Side-chain swaps in a minibinder against an archaeal TfoX family protein

The target is an archaeal TfoX family protein, possibly a single domain of it: MADVAELKAALVAALSPLDGITWKRMFGCDAVFYNDMIFALVWKEGRLGLKYTEPEDFAERMAHSGSDRWSPGGRTTKHWILIPSSVAESTSQLSGWASIAHATIL

The starting design is a 68-residue minibinder: DEKEDELEFETFLAMGAMLIAALEENEESEELRRDRELFMEMFRLWQSAPRRDRRRIFKAILRAFSDQ

This is the structural model for those sequences.
Amino acid sequence: MADVAELKAALVAALSPLDGITWKRMFGCDAVFYNDMIFALVWKEGRLGLKYTEPEDFAERMAHSGSDRWSPGGRTTKHWILIPSSVAESTSQLSGWASIAHATIL
Amino acid sequence: DEKEDELEFETFLAMGAMLIAALEENEESEELRRDRELFMEMFRLWQSAPRRDRRRIFKAILRAFSDQ
Repeated sequence: MADVAELKAALVAALSPLDGITWKRMFGCDAVFYNDMIFALVWKEGRLGLKYTEPEDFAERMAHSGSDRWSPGGRTTKHWILIPSSVAESTSQLSGWASIAHATIL
Repeated sequence: DEKEDELEFETFLAMGAMLIAALEENEESEELRRDRELFMEMFRLWQSAPRRDRRRIFKAILRAFSDQ
């Protein structure tokens, strides 16, 4: 399983083509912002989180095997998906998934 | 600006979720308990502020809770 450092590196690589990306560390997590709005995070236990506010984008990604709702503290978030590990391990797939999350926050 | 307020609100929700998870792993942290109190007070300030002030308050919250 990939550790947090490996997942961060994968996300950095996948996000490299995108404009306007800033990274902030808060509450022990690395998080990614566009225009100060969060859309990605490096989560615990080897998982990456991505935000999808458009219902069609969300439903499509939740249909993938290995996707989970991000439910910290037992409260399920409305728009966040912990993406499948298989997606996180593929640079091309991760880039595609992250680009869609980035595009929805303009 | 309604879309912008919605995106800021969603960012607050994600930050709060991260903070809750950090507290669960470190329930005895006085620093994290103070962070939660301050975060909630600043969030209430953002919610009650005139729209013209919300962006400024939002950015202040991001700065306050980001590691340098």

The site combines a hydrophobic surface, including target Met26, Phe27, Met37, Ile38, Trp43, Trp70 and Trp80, with charged residues such as Lys24, Arg25, Asp36 and Lys44. The binder lays its first helix across this surface and adds contacts from its third helix and C-terminal tail. All structures and effects on binding are computed, and none has been tested by experiment. Each mutant is made from and compared with the reference, the best design so far, which is initially the starting design.

The first mutant has arginine in place of Lys3, a first-helix residue that grazes target Leu106. The swap is predicted to be neutral and is not kept. Arg3 hydrogen-bonds to the backbone of target Thr104 and Leu106, but these bonds at the edge of the site apparently add little.

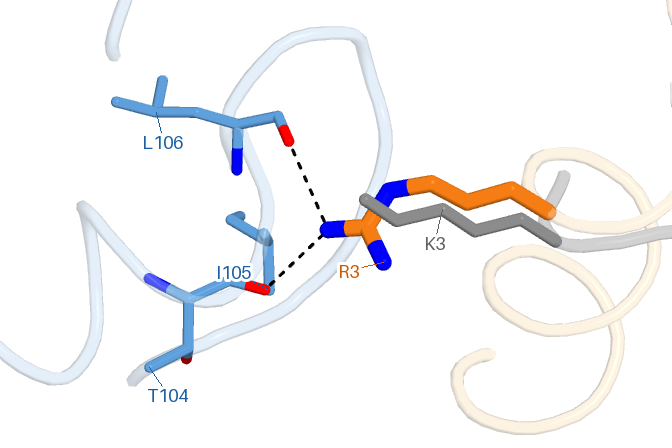
Arginine in place of Lys3 near target Thr104 and Leu106, with the old side chain gray, the new one orange and target residues blue. Dashes in these pictures mark polar contacts in a single prediction; the description keeps to bonds found in a majority of the models.

The next mutant has phenylalanine in place of Met15, glutamine in place of Glu24 and methionine in place of Lys59. Met15 rests against target Met26, while the other two only brush target Gly73 and Asp36, respectively. This combination is far inferior by the score. It yields no reliable binding pose, and this result alone cannot single out a cause.

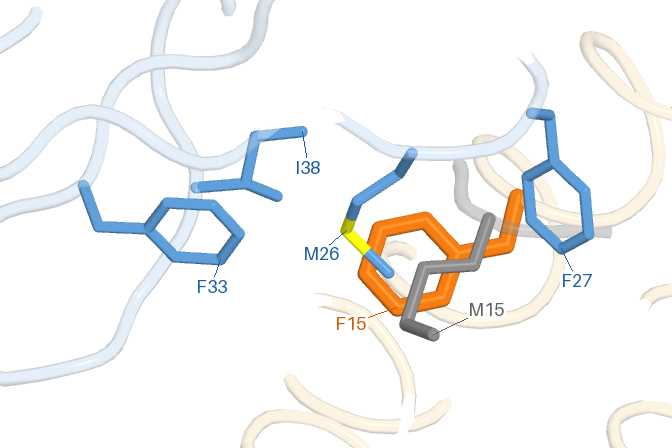
Phenylalanine in place of Met15, with target Met26, Phe27, Phe33 and Ile38.

In the tail, a mutant puts glutamate in place of Ser66, which lies against target Lys24. It is expected to be a stronger binder and becomes the reference. Glu66 keeps the contact and adds a salt bridge to Lys24. Binder Asp67 also gains a salt bridge to target Arg25, while binder Leu62 loses contact with target Phe33. An acidic tail probably suits this basic stretch of target strand.

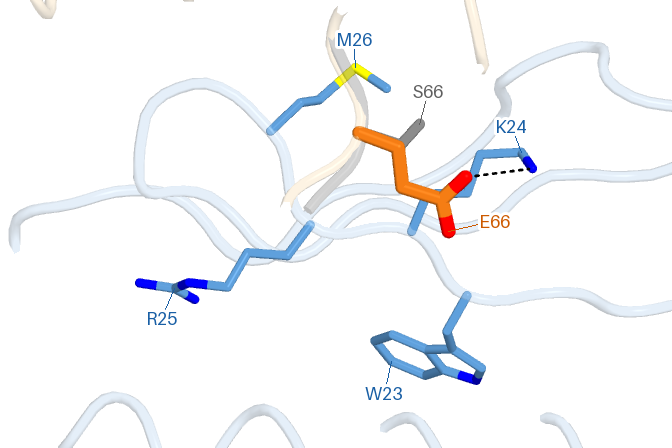
Glutamate in place of Ser66, beside target Lys24 and Arg25.

Alanine is then tried in place of binder Glu24, which in the reference leans on target Gly73. The swap is predicted to be harmless but brings no gain, and the reference stands. Ala24 has no lasting target contact, and binder Ala21 picks up target Pro72. The Gly73 contact appears dispensable.

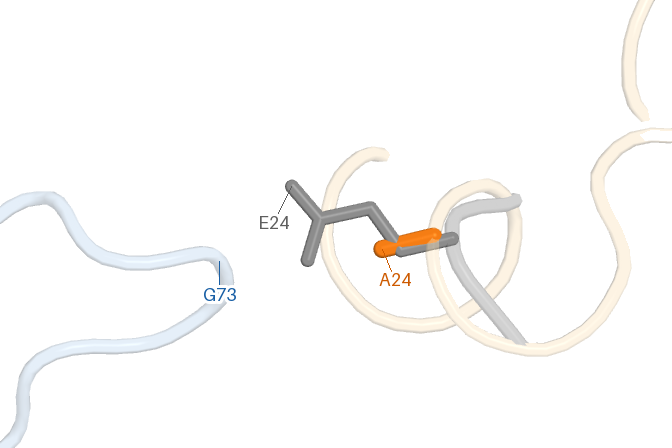
Alanine in place of Glu24, near target Gly73.

On the third helix, arginine goes in place of Lys59, which only skims target Asp36. The score is about level, so lysine stays. Arg59 forms a salt bridge with Asp36, perhaps of little value because binder Arg55 already pairs with that carboxylate.

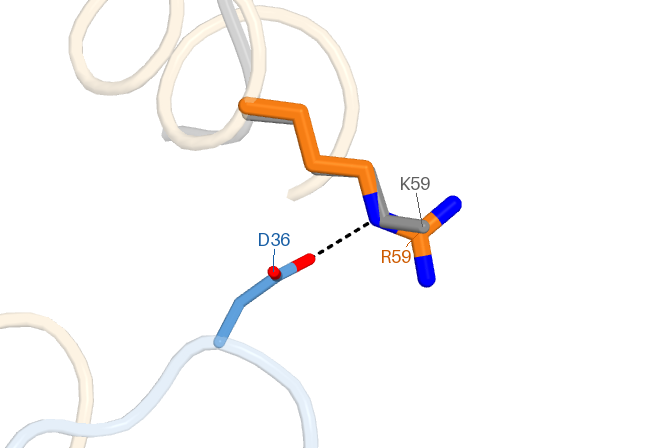
Arginine in place of Lys59, with target Asp36.

Another mutant has glycine in place of Leu19, a first-helix residue that sits against target Phe27. It is expected to be a much weaker binder, and no dependable pose emerges. Glycine removes the hydrophobic side chain and tends to destabilize helices, and either effect could be responsible.

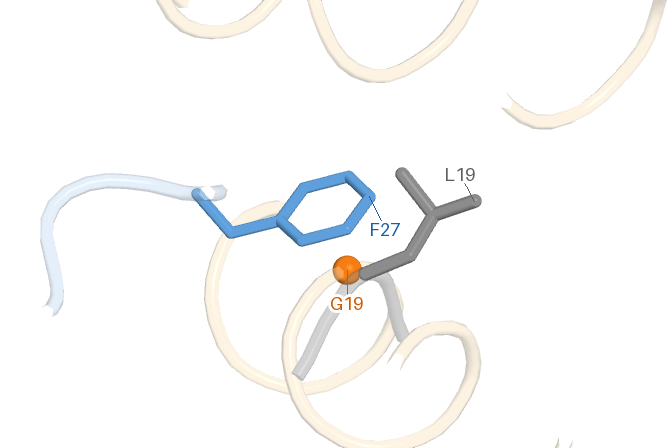
Glycine in place of Leu19, next to target Phe27.

Phenylalanine in place of Met15, the neighbor of target Met26, is next tested alone. The swap is predicted to be very harmful. Yet the ring reaches target Met26, Phe27 and Phe33, and the binder's tail gains contacts with target Met26 and Gly28. These additions do not explain the loss, although a rigid ring may fit less well than flexible methionine. This swap could account for the earlier triple mutant's result.

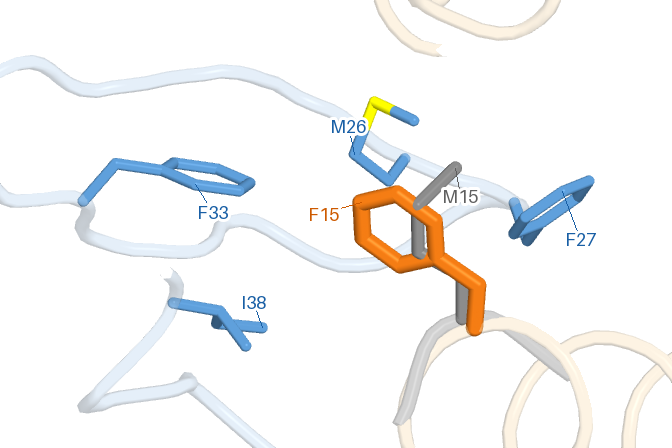
Phenylalanine in place of Met15 as a single swap, among target Met26, Phe27, Phe33 and Ile38.

One mutant combines aspartate in place of Glu8, serine in place of Glu10 and glutamate in place of Asp67. Glu8 contacts target Met37, Glu10 hydrogen-bonds to target His79, and Asp67 holds target Arg25 through backbone pairing and a salt bridge. The mutant is inferior by the score. Asp8 nearly loses Met37, Ser10 bonds to target Lys51 instead, and Glu67 keeps Arg25 while reaching target Met26, Phe27 and Gly28. Binder Leu62 regains target Phe33, but binder Leu7, Arg55 and Phe58 lose contacts with target Ile105, Asp36 and Met37, respectively. Loosening around Met37 may outweigh the gains, though no swap is isolated.

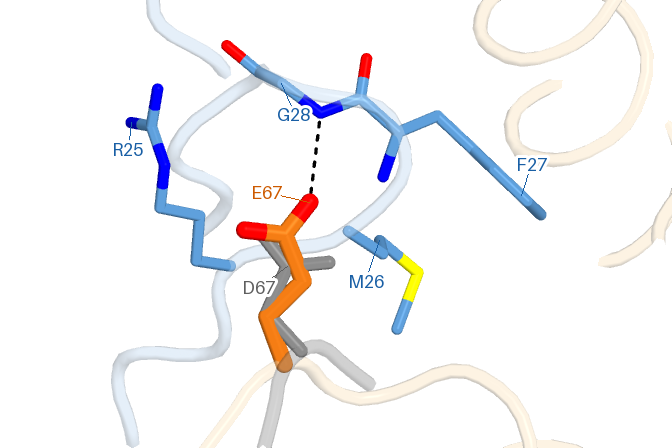
Glutamate in place of Asp67, along target Arg25, Met26, Phe27 and Gly28.

Proline in place of Glu10, tyrosine in place of Leu19 and proline in place of Lys59 are tried together. The old residues bond to target His79, lie against target Phe27 and graze target Asp36, respectively. A much weaker binder is expected, and the model finds no convincing pose. Both prolines fall within helices, where they would disrupt backbone hydrogen bonding, but the tyrosine may also contribute.

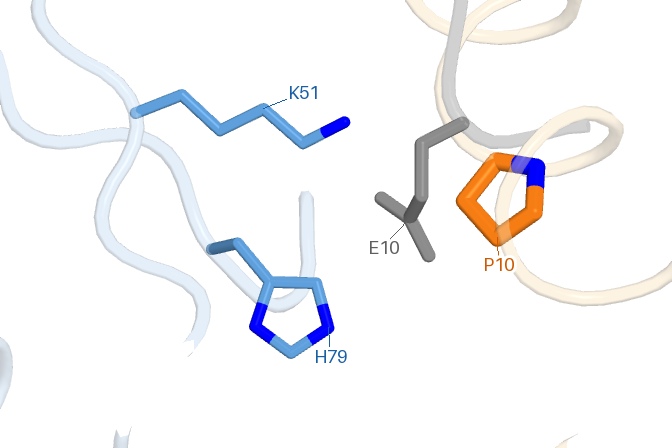
Proline in place of Glu10, near target Lys51 and His79.

A single swap puts glutamine in place of Glu10, the hydrogen-bond partner of target His79. It is neither superior nor inferior by the score and is not adopted. Gln10 bonds to target Lys51 and lies against both Lys51 and His79, which suggests that this position does not need a negative charge.

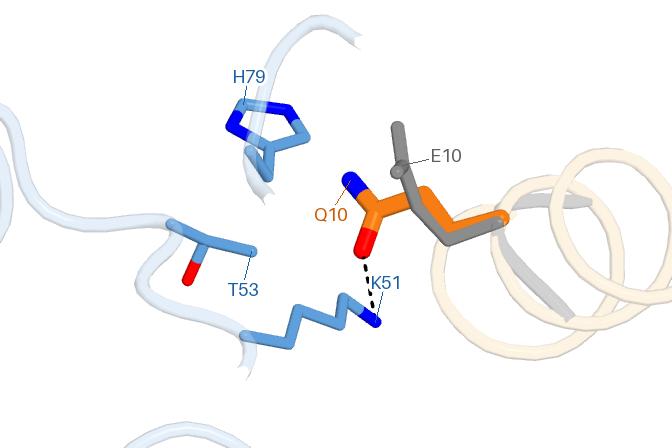
Glutamine in place of Glu10, with target Lys51, Thr53 and His79.

The following mutant has glutamate in place of Lys3, valine in place of Phe58 and methionine in place of Glu66. In the reference, Lys3 bonds to the backbone of target Leu106, Phe58 covers target Asp36 and Met37, and Glu66 pairs with target Lys24. Together the swaps are predicted to be very harmful, leaving no trustworthy pose. They reverse a charge near the target's C-terminus, shrink a hydrophobic contact and remove a salt bridge, and any of these could matter.

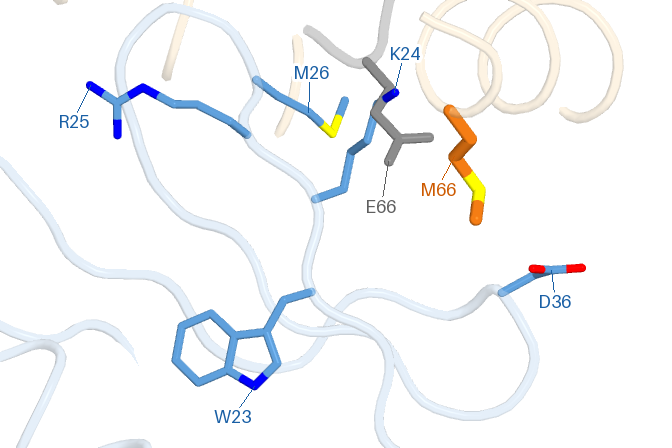
Methionine in place of Glu66, near target Lys24 and Arg25.

Three first-helix swaps come next: arginine in place of Lys3, leucine in place of Phe12 and leucine in place of Met18. Lys3 bonds to target Leu106, Phe12 has no persistent target contact, and Met18 nestles among target Met26, Phe27, Cys29 and Trp70. The mutant is superior by the score and becomes the reference, with all three swaps carried forward. Arg3 bonds to the backbone of target Thr104 and Leu106, Leu12 stays off the target, and Leu18 exchanges Met26 for target Trp43. Binder Asp67 gains a bond to the backbone of target Gly28. Leucine may fit the aromatic pocket better, and Arg3 alone made no clear difference earlier, but neither leucine is tested separately.

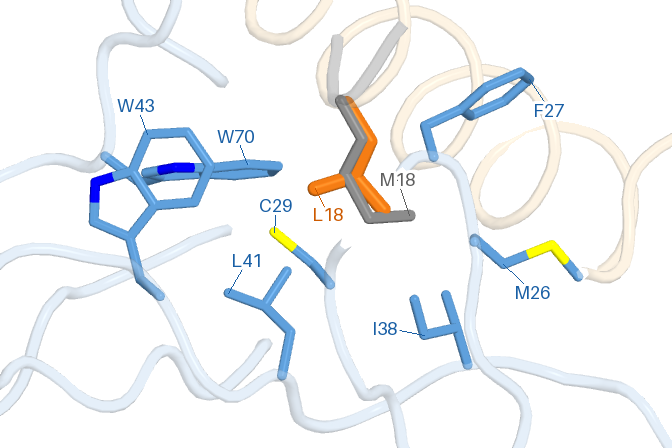
Leucine in place of Met18, among target Met26, Phe27, Cys29, Trp43 and Trp70.

Valine is then put in place of Thr11, which touches target Ile38 and hydrogen-bonds to its backbone. This mutant is expected to be a weaker binder. Val11 contacts target Met37 and Ile38 but cannot make the bond, and binder Phe58 slips off target Asp36. Since the two side chains are similar in shape, the missing hydroxyl is the likely cause.

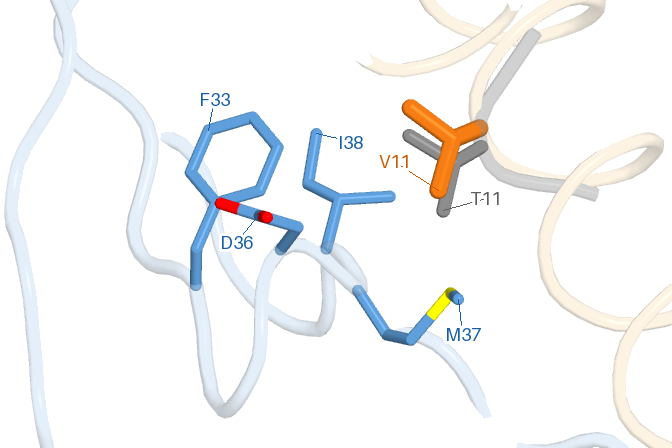
Valine in place of Thr11, beside target Met37 and Ile38.

A further mutant has alanine in place of Leu7, phenylalanine in place of Ala14 and methionine in place of Phe58. Leu7 spans target Met37 and Ile105, Ala14 faces target Ile38 and Trp80, and Phe58 covers target Asp36 and Met37. By the score it is far inferior. Phe14 additionally reaches target Ala31, Leu41 and Trp70, and binder Leu62 meets target Phe33. However, Ala7 retains only Met37, Met58 disengages, and binder Arg3 and Glu8 lose their contacts. The bulky ring may pry the helix away, or the other swaps may remove needed packing.

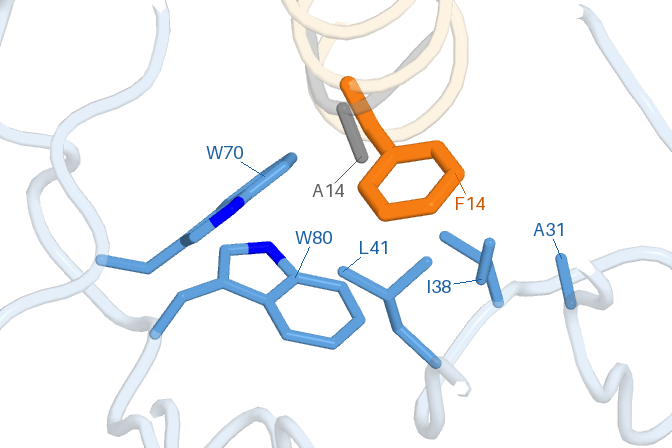
Phenylalanine in place of Ala14, among target Ala31, Ile38, Leu41, Trp70 and Trp80.

At the binder's C-terminus, arginine goes in place of Gln68, which has no settled target contact. The predicted effect is neutral, and glutamine stays. Arg68 lies against target Phe27 and makes backbone hydrogen bonds with Phe27 and Gly28, while binder Asp67 gives up its packing against target Arg25 and its bond to Gly28. The tail seems simply to trade contacts.

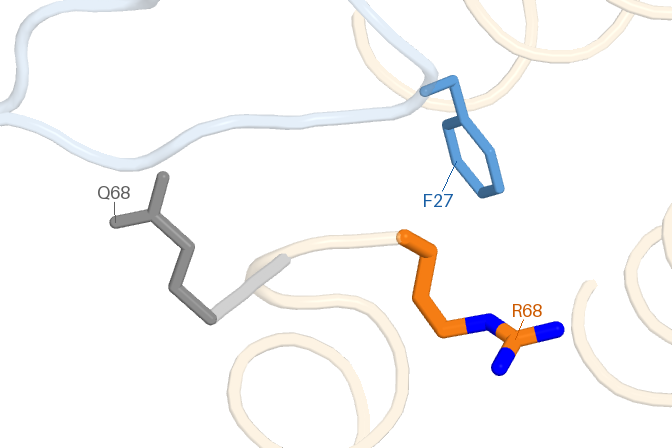
Arginine in place of Gln68 near target Phe27, with the old binder laid onto the new pose.

Another combination has tyrosine in place of Leu18, tyrosine in place of Lys59 and phenylalanine in place of Leu62. Leu18 fills the pocket of target Phe27, Cys29, Trp43 and Trp70, while Lys59 brushes target Asp36 and Leu62 rests on it. The set is predicted to be very harmful, and no credible pose results. Crowding by the rings is plausible, particularly in the pocket, but their effects cannot be separated.

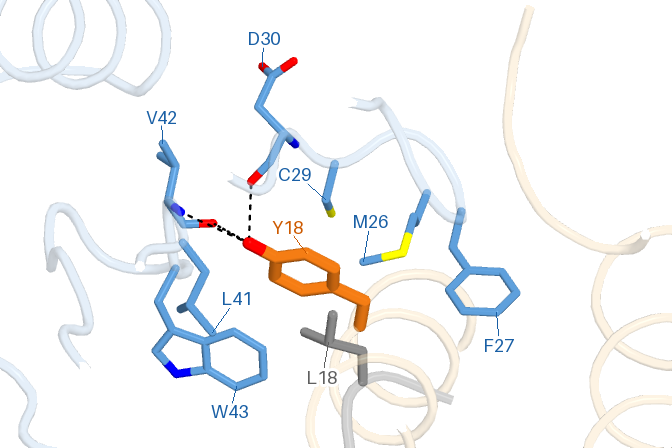
Tyrosine in place of Leu18, with target Phe27, Cys29, Leu41 and Trp43.

Arginine in place of Lys59, still in marginal contact with target Asp36, is retested on the current reference. Predicted binding is again about the same, and the swap is not kept. The salt bridge to Asp36 reappears, consistent with an extra charge pair here adding little.

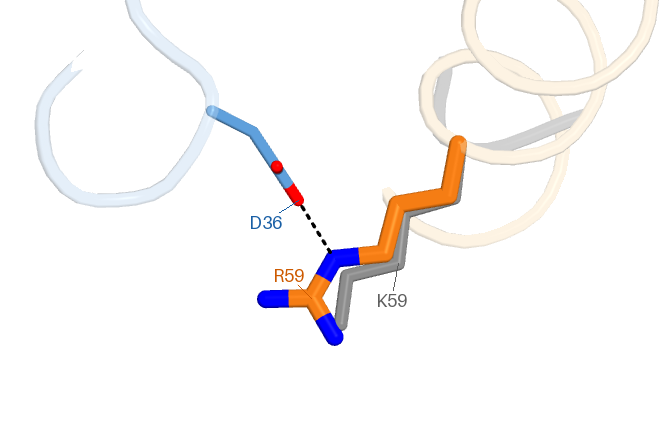
Arginine in place of Lys59 on the current reference, with target Asp36.

A mutant then combines serine in place of Arg3, tryptophan in place of Glu4 and phenylalanine in place of Leu19. Arg3 bonds to target Thr104 and Leu106, Glu4 grazes target Met37, and Leu19 contacts target Phe27. It is expected to be a much weaker binder. Ser3 loses the bonds, Trp4 lies on target Asn35 and Met37, and Phe19 retains Phe27. The lost bonds or a poor fit of either ring could be responsible, and the contacts do not settle which.

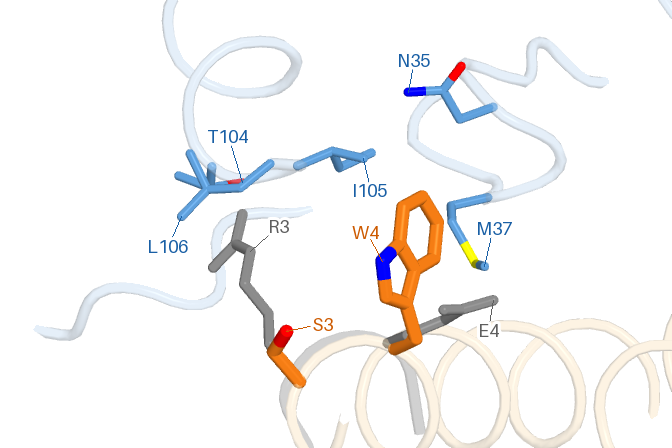
Tryptophan in place of Glu4 and serine in place of Arg3, near target Asn35, Met37, Thr104 and Leu106.

The best design overall carries Arg3, Leu12, Leu18 and Glu66. It is superior to the starting design by the score, and its interface is modeled with confidence: DEREDELEFETLLAMGALLIAALEENEESEELRRDRELFMEMFRLWQSAPRRDRRRIFKAILRAFEDQ

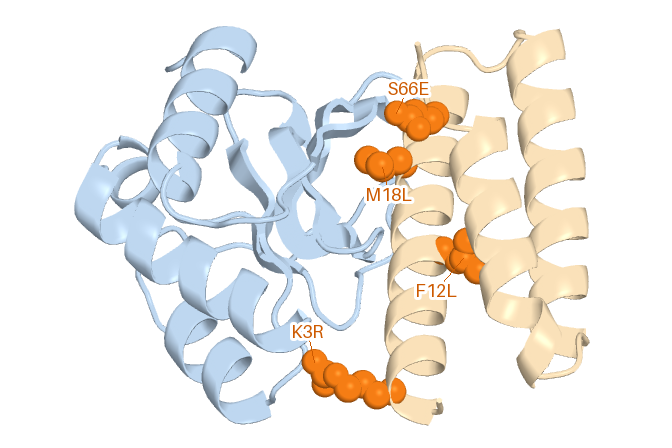
The final complex, with the target pale blue, the binder pale orange and the side chains that differ from the start as orange spheres.

The predictions favor a first helix that meets the target's hydrophobic surface with moderately sized side chains: Met15 against target Met26, Leu19 against target Phe27, and Leu18 in the pocket lined by target Trp43 and Trp70. Binder position 11 favors threonine, whose hydroxyl can bond to the backbone of target Ile38, and position 66 favors glutamate opposite target Lys24. On evidence from combined swaps only, they also favor keeping binder Leu7 and Phe58 around target Met37, a small residue at position 14 and a basic one at position 3. Binder positions 10, 24, 59 and 68 tolerate the single swaps tried, without predicted gain.

The predictions disfavor phenylalanine at position 15, glycine at position 19 and, less certainly, prolines within the helices. Every mutant that introduces an aromatic ring is far inferior by the score, though only Phe15 is tested alone. For this target, a close fit and well-placed polar groups appear to matter more than added bulk or extra contacts.